Designing a minibinder against bacterial ribonuclease P protein

The target was the protein component of bacterial ribonuclease P, the enzyme that trims the 5′ ends of precursor tRNAs. The site spanned several strands and their neighboring helices and loops, mixing hydrophobic side chains with charged ones.

Target sequence: MLPFKNRLTRKKDHEQVQKLGNFVSLDNIAIKFMPNDLRDVRVGIVVGLKYSKKAVERNLVKRMIREIVQAELKNMEKGVDIVIMARKREEEKTRNINFKKNIQEALTRGQLLIKTKEKI

Starting binder, a helical design of 73 residues: SEEEERQNRAMVVWYAMRAVNRMKDEGMSEDEAIREQRRTVEEPAAPERVRPYMTEESLRELFREARAKVAAQ

Co-folded model of the target and the binder:
């Protein structure tokens, strides 16, 4: 679903972002990010056992996040590597899976979205 | 660590390079761009690791570096 050039796939690159990246945390989403020497954005998505021990649930969430990221790609700043991590909060037992709002806000707080100038 | 600090500084330079490009495209002054960059660290969820480099004095130096890097591209 994400274009290959926009995927953060190498283990080394993933580890660098997770160890050294700047951090924004918001509700059920955390992001880490750092500059790269490319003219593209690359995105990795992590939904681990801490989120859910059920593989079906992890895969569902990973697909949802991937779709949200795909929709935002054209609005994302270039030259940065980003790892998006899903987090489960205790108060979110059965209700809101509002990843879209939280991802958009986290990207905004990290200044990772291209600011659109109002057209007049 | 020294590596972490170098990376934190590089992130602020990256932000400054984006701002330099917008200054050119939108006619924004450097003072306005610095003020805007500093406003982002006042937010509760702002990236904590960049705060030491987001002072007005530091940003003036980092914008000088960012302009040089943009011009070299």
């Amino acid at each position: 679903m994400l274009p290959f050039k926009n995927r953060l796939t190498r283990k080394k690159d993933h580890e660098q972002v997770q160890k050294l990246g700047n951090f924004v945390s918001l509700d059920n989403i955390a992001i880490k990010f750092m500059p790269n020497d490319l003219r593209d954005v690359r995105v990795g998505i992590v939904v681990g056992l801490k989120y859910s021990k059920k593989a079906v649930e992890r895969n569902l969430v990973k697909r949802m996040i991937r779709e949200i990221v795909q929709a935002e790609l054209k609005n994302m700043e270039k030259g940065v590597d980003i790892v998006i991590m899903a987090r489960k909060r205790e108060e979110e037992k059965t209700r809101n899976i509002n990843f879209k709002k939280n991802i958009q806000e986290a990207l905004t707080r990290g200044q990772l979205l291209i600011k659109t100038k109002e057209k007049i | 660590s020294e590596e972490e600090e170098r990376q934190n500084r590089a992130m602020v330079v990256w932000y400054a390079m984006r701002a330099v490009n917008r200054m050119k495209d939108e006619g924004m002054s450097e003072d306005e761009a610095i003020r805007e960059q500093r406003r982002t660290v006042e937010e509760p969820a702002a990236p904590e690791r960049v705060r030491p480099y987001m002072t007005e004095e530091s940003l003036r130096e980092l914008f000088r570096e960012a302009r040089a890097k943009v011009a070299a591209q």

All structures and binding effects described here were computed, and none were measured in a laboratory. Each design was made from, and compared with, the best one so far, called the reference.

The first design carried E36A, in the binder's second helix, where Glu36 had no steady contact with the target. Put simply, the mutation was predicted to make the binder stick less tightly. The variant could not be placed reliably on the target. The starting contacts did not explain this, though losing a negative charge may matter against such a lysine-rich protein.

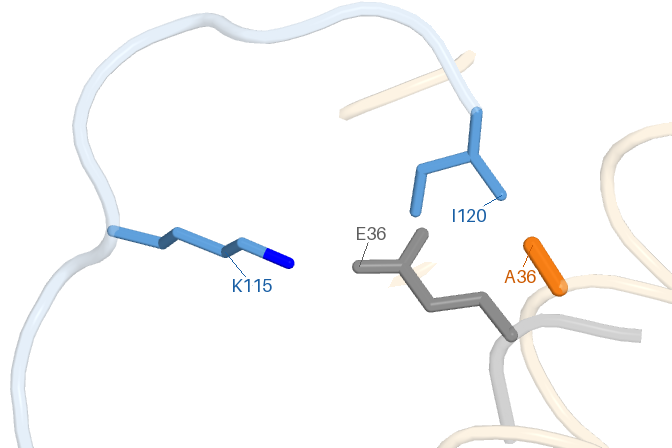
E36A with target Lys115 and Ile120, showing the old side chain in gray, the new one in orange and target residues in blue. These views use one predicted model apiece and draw its polar contacts as dashes; the discussion ignores those that don't recur across predictions.

M11R changed a first-helix methionine that lay against the target's Asn22, Phe33, Met34 and Pro35. The model expected binding to fall, and gave no dependable arrangement of the complex. A charged guanidinium group was probably a poor match for this largely nonpolar patch.

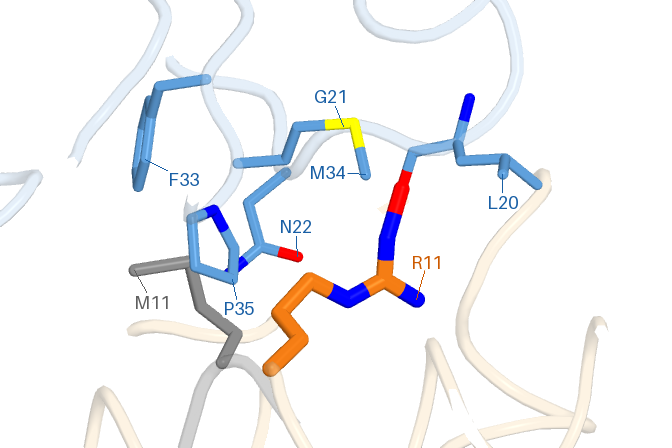
M11R with target Leu20, Gly21, Asn22, Phe33, Met34 and Pro35.

R49A shortened a third-helix arginine that hydrogen-bonded to the target backbone at Leu20 and Gly21. By the prediction, this left the binder holding on about as tightly. Ala49 made no lasting contact, while the binder's Arg18 gained a hydrogen bond to target Gln111. The Arg49 bonds were apparently dispensable or compensated for, and the reference stayed unchanged.

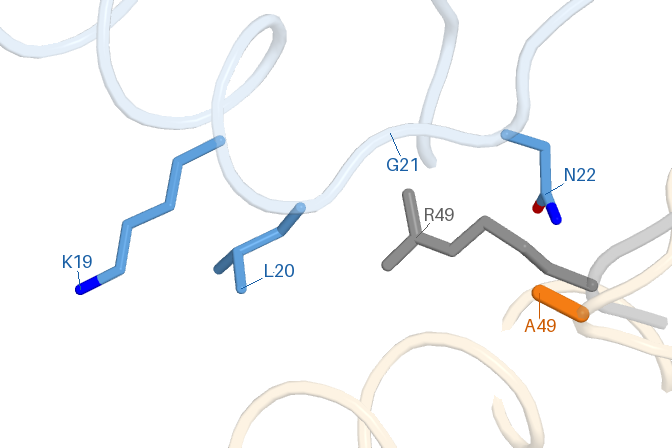
R49A with target Lys19, Leu20, Gly21 and Asn22.

Y15K replaced a first-helix tyrosine that hydrogen-bonded to the backbone of target Gly110 and rested on Gln111. Introducing it decreased the predicted affinity, and the binder's position became uncertain. A flexible, charged lysine presumably could not reproduce a rigid ring holding a hydroxyl in place.

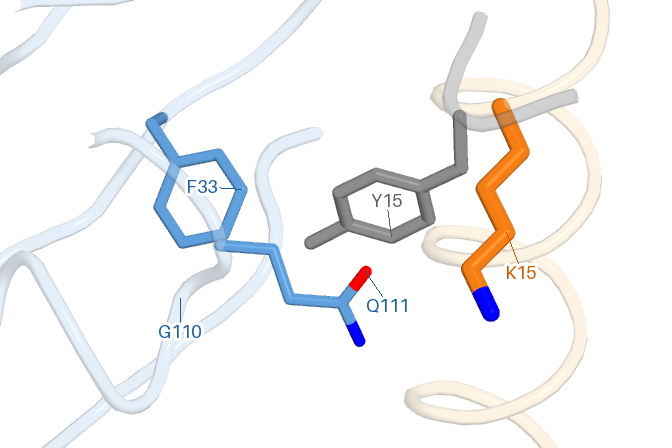
Y15K with target Phe33, Gly110 and Gln111.

N8L altered a first-helix asparagine that only grazed the target's Asn22. Following the mutation, the modelled complex was less stable, with no well-defined binding mode. So faint a contact explained little, although leucine may have been unsuited to a polar neighbor.

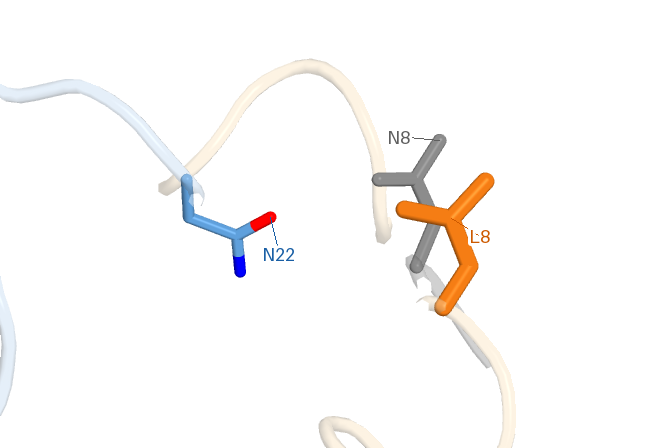
N8L with target Asn22.

E26S affected the end of the first helix, where Glu26 made no consistent target contact. The variant was predicted to bind less favorably than the reference and had no trustworthy placement. No lost contact accounted for this, but the mutation, like E36A, removed an acid facing a basic protein.

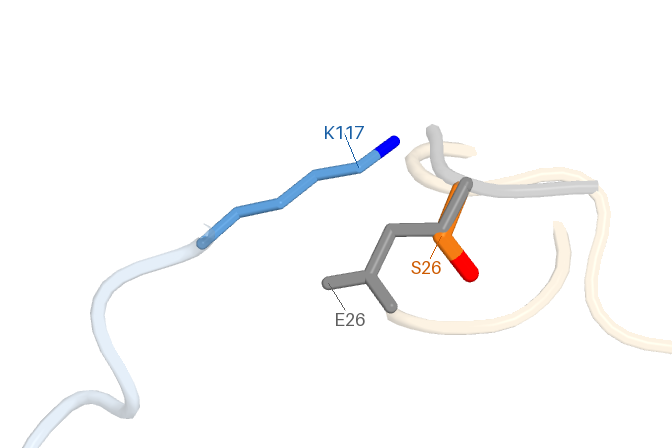
E26S laid onto the earlier design's pose, with target Lys117.

E4Q turned an acid into an amide near the start of the first helix, where Glu4 just brushed target Lys19 and Leu20. It was predicted to make the binder stick much more tightly. Gln4 lay against Leu20 and hydrogen-bonded to its backbone, and the binder's Arg18 gained a hydrogen bond to target Gln111. An amide can donate a hydrogen bond to a backbone carbonyl, which a carboxylate cannot, and this likely helped anchor the helix. The design became the reference.

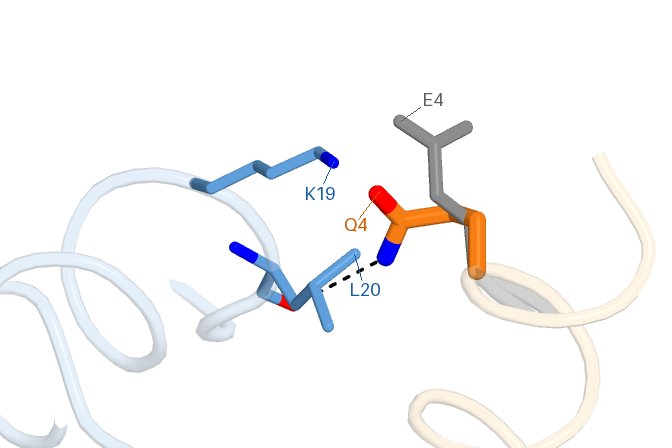
E4Q with target Lys19 and Leu20.

The next design combined Y15F+P47K. In the reference, Tyr15 hydrogen-bonded to target Asn22 and the Gly110 backbone while leaning on Gln111, and Pro47, in the third helix, sat against Asn22. The model expected binding to fall sharply and could not settle on a complex. Removing the tyrosine hydroxyl was a plausible cause, consistent with Y15K, but the added lysine or lost proline could also have been responsible.

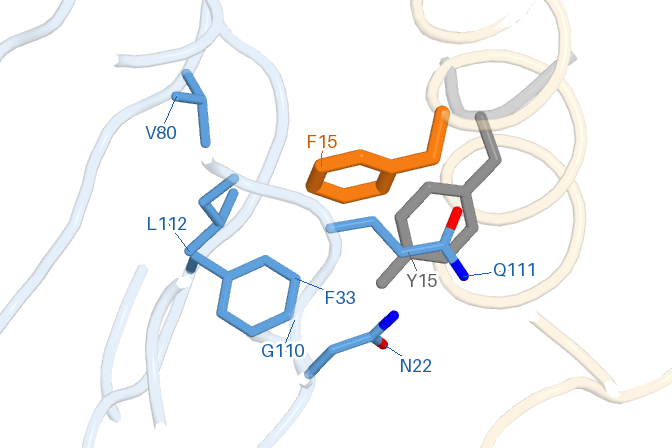
Y15F, from Y15F+P47K, with target Asn22, Phe33, Val80, Gly110, Gln111 and Leu112.

Q7Y put an aromatic ring in place of a first-helix glutamine that nestled against target Leu20 and Met34. The prediction was that it left the binder binding far less tightly. No reliable docking emerged. Although those neighbors were hydrophobic, the space between them may have been too tight for tyrosine.

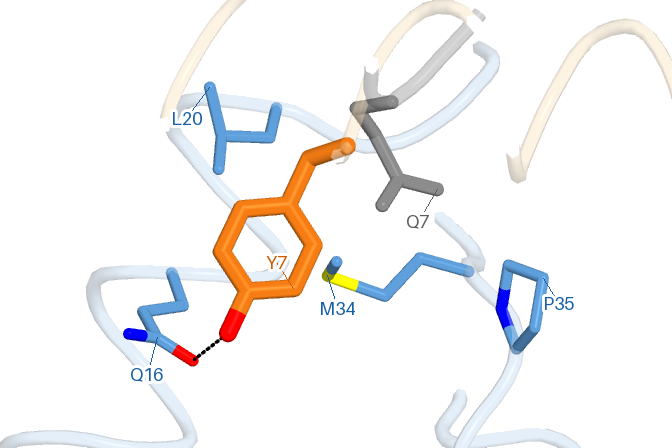
Q7Y with target Gln16, Leu20, Met34 and Pro35.

M11Q returned to Met11, which now contacted target Asn22, Phe33 and Pro35. Introducing glutamine greatly decreased the computed affinity and left the binder's placement unresolved. Glutamine is close to methionine in size, so this result and M11R together suggested that the patch needed nonpolar character.

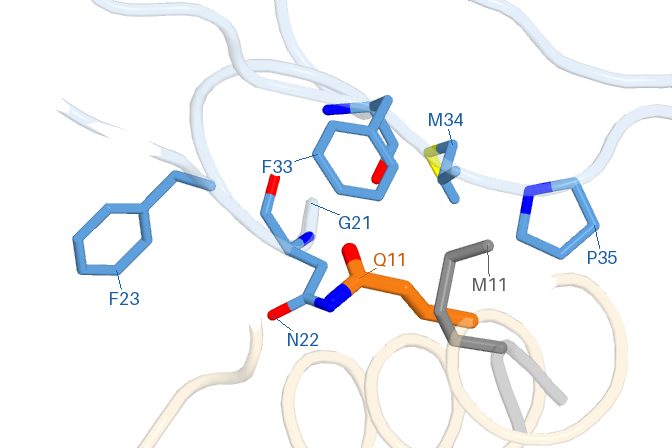
M11Q laid onto the earlier design's pose, with target Gly21, Asn22, Phe23, Phe33, Met34 and Pro35.

Q4Y exchanged the glutamine that touched target Leu20 and bonded to its backbone. Afterward, the predicted complex was much less stable, and its geometry was uncertain. Like the original glutamate, tyrosine lacked the amide that seemed to suit this spot, and its bulk may have added crowding.

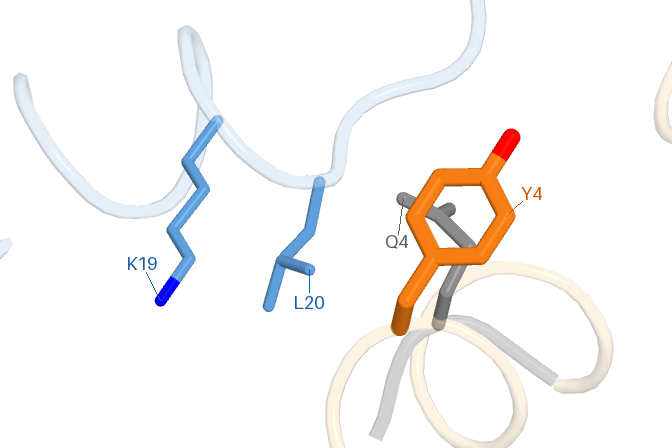
Q4Y laid onto the earlier design's pose, with target Lys19 and Leu20.

M11S+P47L changed two binder residues bordering target Asn22, with Met11 also covering Phe33 and Pro35. The variant's computed binding was less favorable than that of the reference. Ser11 hydrogen-bonded to Asn22 but lost the methionine's packing, Leu47 made no steady contact, and the binder's Arg18 lost a bond to the target's Leu113 backbone. Uncovering the nonpolar patch would fit the other results at position 11, though the two mutations could not be separated.

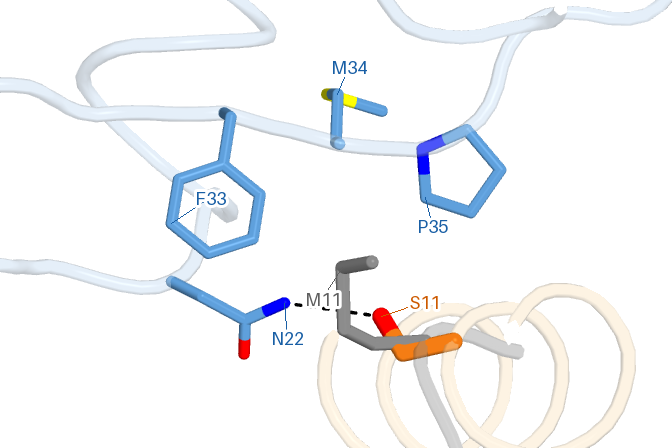
M11S, from M11S+P47L, with target Asn22, Phe33, Met34 and Pro35.

R18F replaced a first-helix arginine that lay against target Glu77 and Gln111, formed a salt bridge with Glu77, and hydrogen-bonded to Gln111 and the Leu113 backbone. In short, it was predicted to make the binder stick far less tightly. Phe18 kept only the packing on Glu77. A large hydrophobic ring probably sat poorly in these polar surroundings.

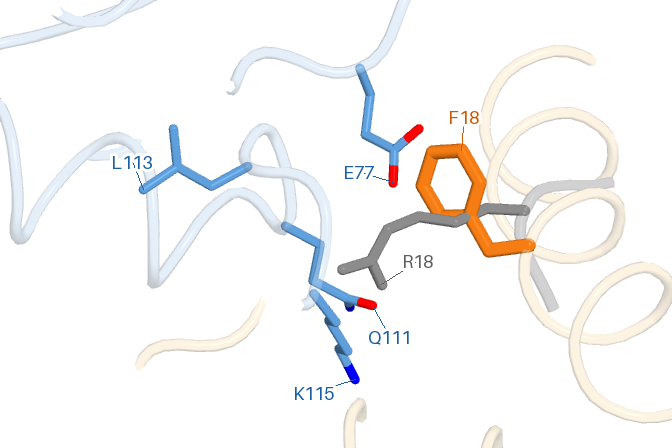
R18F with target Glu77, Gln111, Leu113 and Lys115.

R18N put a short amide in place of the same arginine, with its salt bridge and hydrogen bonds. Here the model expected binding to rise. Asn18 also kept only the packing on target Glu77, so lost bonds alone could not explain the phenylalanine result. Elsewhere, the binder's Trp14 gained contact with target Gly79, and its Gln73 with target Arg39. A small polar residue may have let the helix settle more closely. This design became the reference.

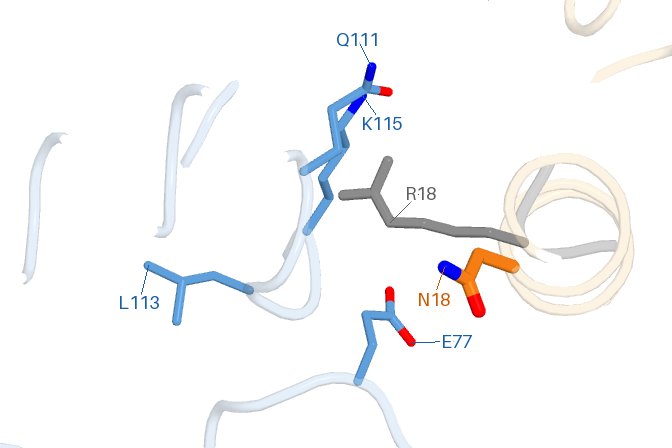
R18N with target Glu77, Gln111, Leu113 and Lys115.

A10E+R22N changed two first-helix residues. Ala10 lightly touched target Pro35, and Arg22 lay against target Lys115, bringing two positive charges together. According to the prediction, the pair left the binder binding much less tightly, with no clear position on the target. A glutamate forced beside Pro35 may have outweighed any relief of repulsion, but neither mutation was tested alone.

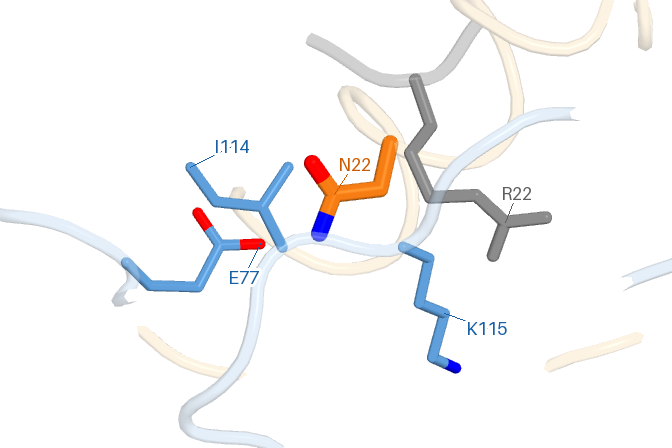
R22N, from A10E+R22N, laid onto the earlier design's pose with target Glu77, Ile114 and Lys115.

In W14F+E26G, the first mutation replaced a first-helix tryptophan that sat among target Pro35, Glu77, Gly79, Val80 and Leu112 and hydrogen-bonded to the backbone at Lys78 and Gly79. The second removed a glutamate that now skimmed target Lys115 and Thr116. Introducing both greatly decreased the predicted affinity. Phe14 kept the same packing partners but, lacking the indole NH, lost the hydrogen bonds, and Gly26 had no steady contact. Either could have mattered, since E26S had also been unfavorable and glycine tends to destabilize helices.

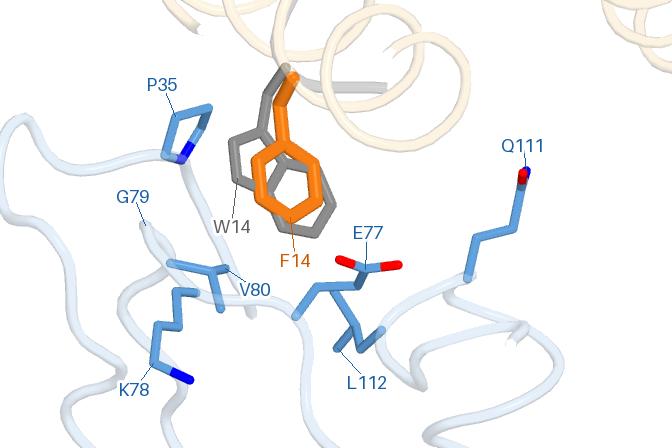
W14F, from W14F+E26G, with target Pro35, Glu77, Lys78, Gly79, Val80, Gln111 and Leu112.

R22L+P44V changed the arginine beside target Lys115 and a loop proline that only glanced off target Phe23, Val24 and Arg109. Following these mutations, the modelled complex was more stable. Leu22 packed against target Lys115 and Ile120, while Val44 made only faint contacts with Asn22 and the stretch from Arg109 to Gln111. The binder's Glu26 gained a hydrogen bond to the target's Lys117 backbone, and its Thr40 gained one to Lys115. Trading charge repulsion for hydrophobic contact was a likely contributor, though the valine may also have helped by reshaping the loop. Both mutations were kept.

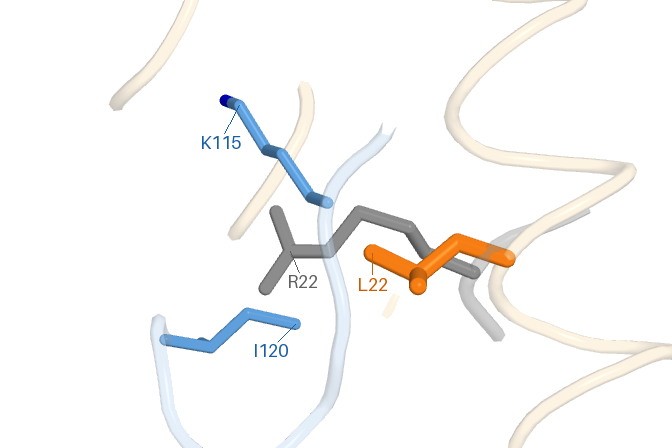
R22L, from R22L+P44V, with target Lys115 and Ile120.

This design, E4Q+R18N+R22L+P44V, was the best overall. It was predicted to bind far better than the starting binder, with a confidently modelled interface.

Final sequence: SEEQERQNRAMVVWYAMNAVNLMKDEGMSEDEAIREQRRTVEEVAAPERVRPYMTEESLRELFREARAKVAAQ

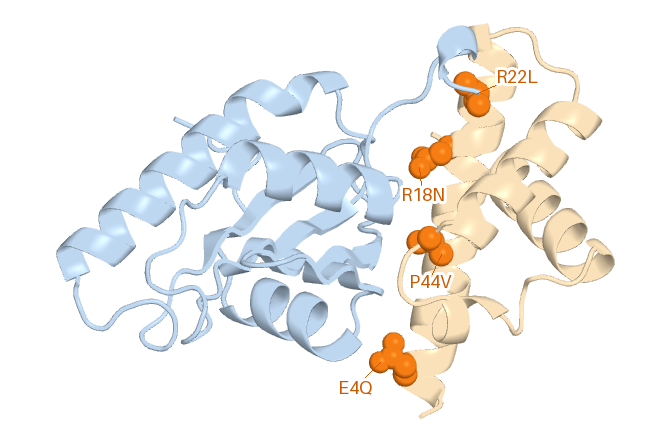
The whole final complex, with the target in pale blue, the binder in pale orange and side chains that differ from the start as orange spheres.

Overall, the predictions favored an interface carried by the binder's first helix. They favored glutamines at positions 4 and 7 against target Leu20, the former bonding to its backbone, and a nonpolar methionine at 11 over target Phe33 and Pro35. Trp14 and Tyr15 each combined ring packing with hydrogen bonding to the target backbone, although their phenylalanine replacements were tested only alongside other mutations. Position 18 did best with a small polar residue beside target Glu77. Leucine at 22, tested together with valine at 44, suited target Lys115 and Ile120.

The predictions also favored keeping Asn8 and the acids Glu26 and Glu36. Both acids looked idle at first, but in the final model they contacted the target's C-terminal tail, where Glu36 formed a salt bridge with Lys115. The changes to avoid were aromatic rings at 4, 7 and 18, polar or charged residues at 11, lysine at 15 and, more tentatively, a positive charge next to target Lys115.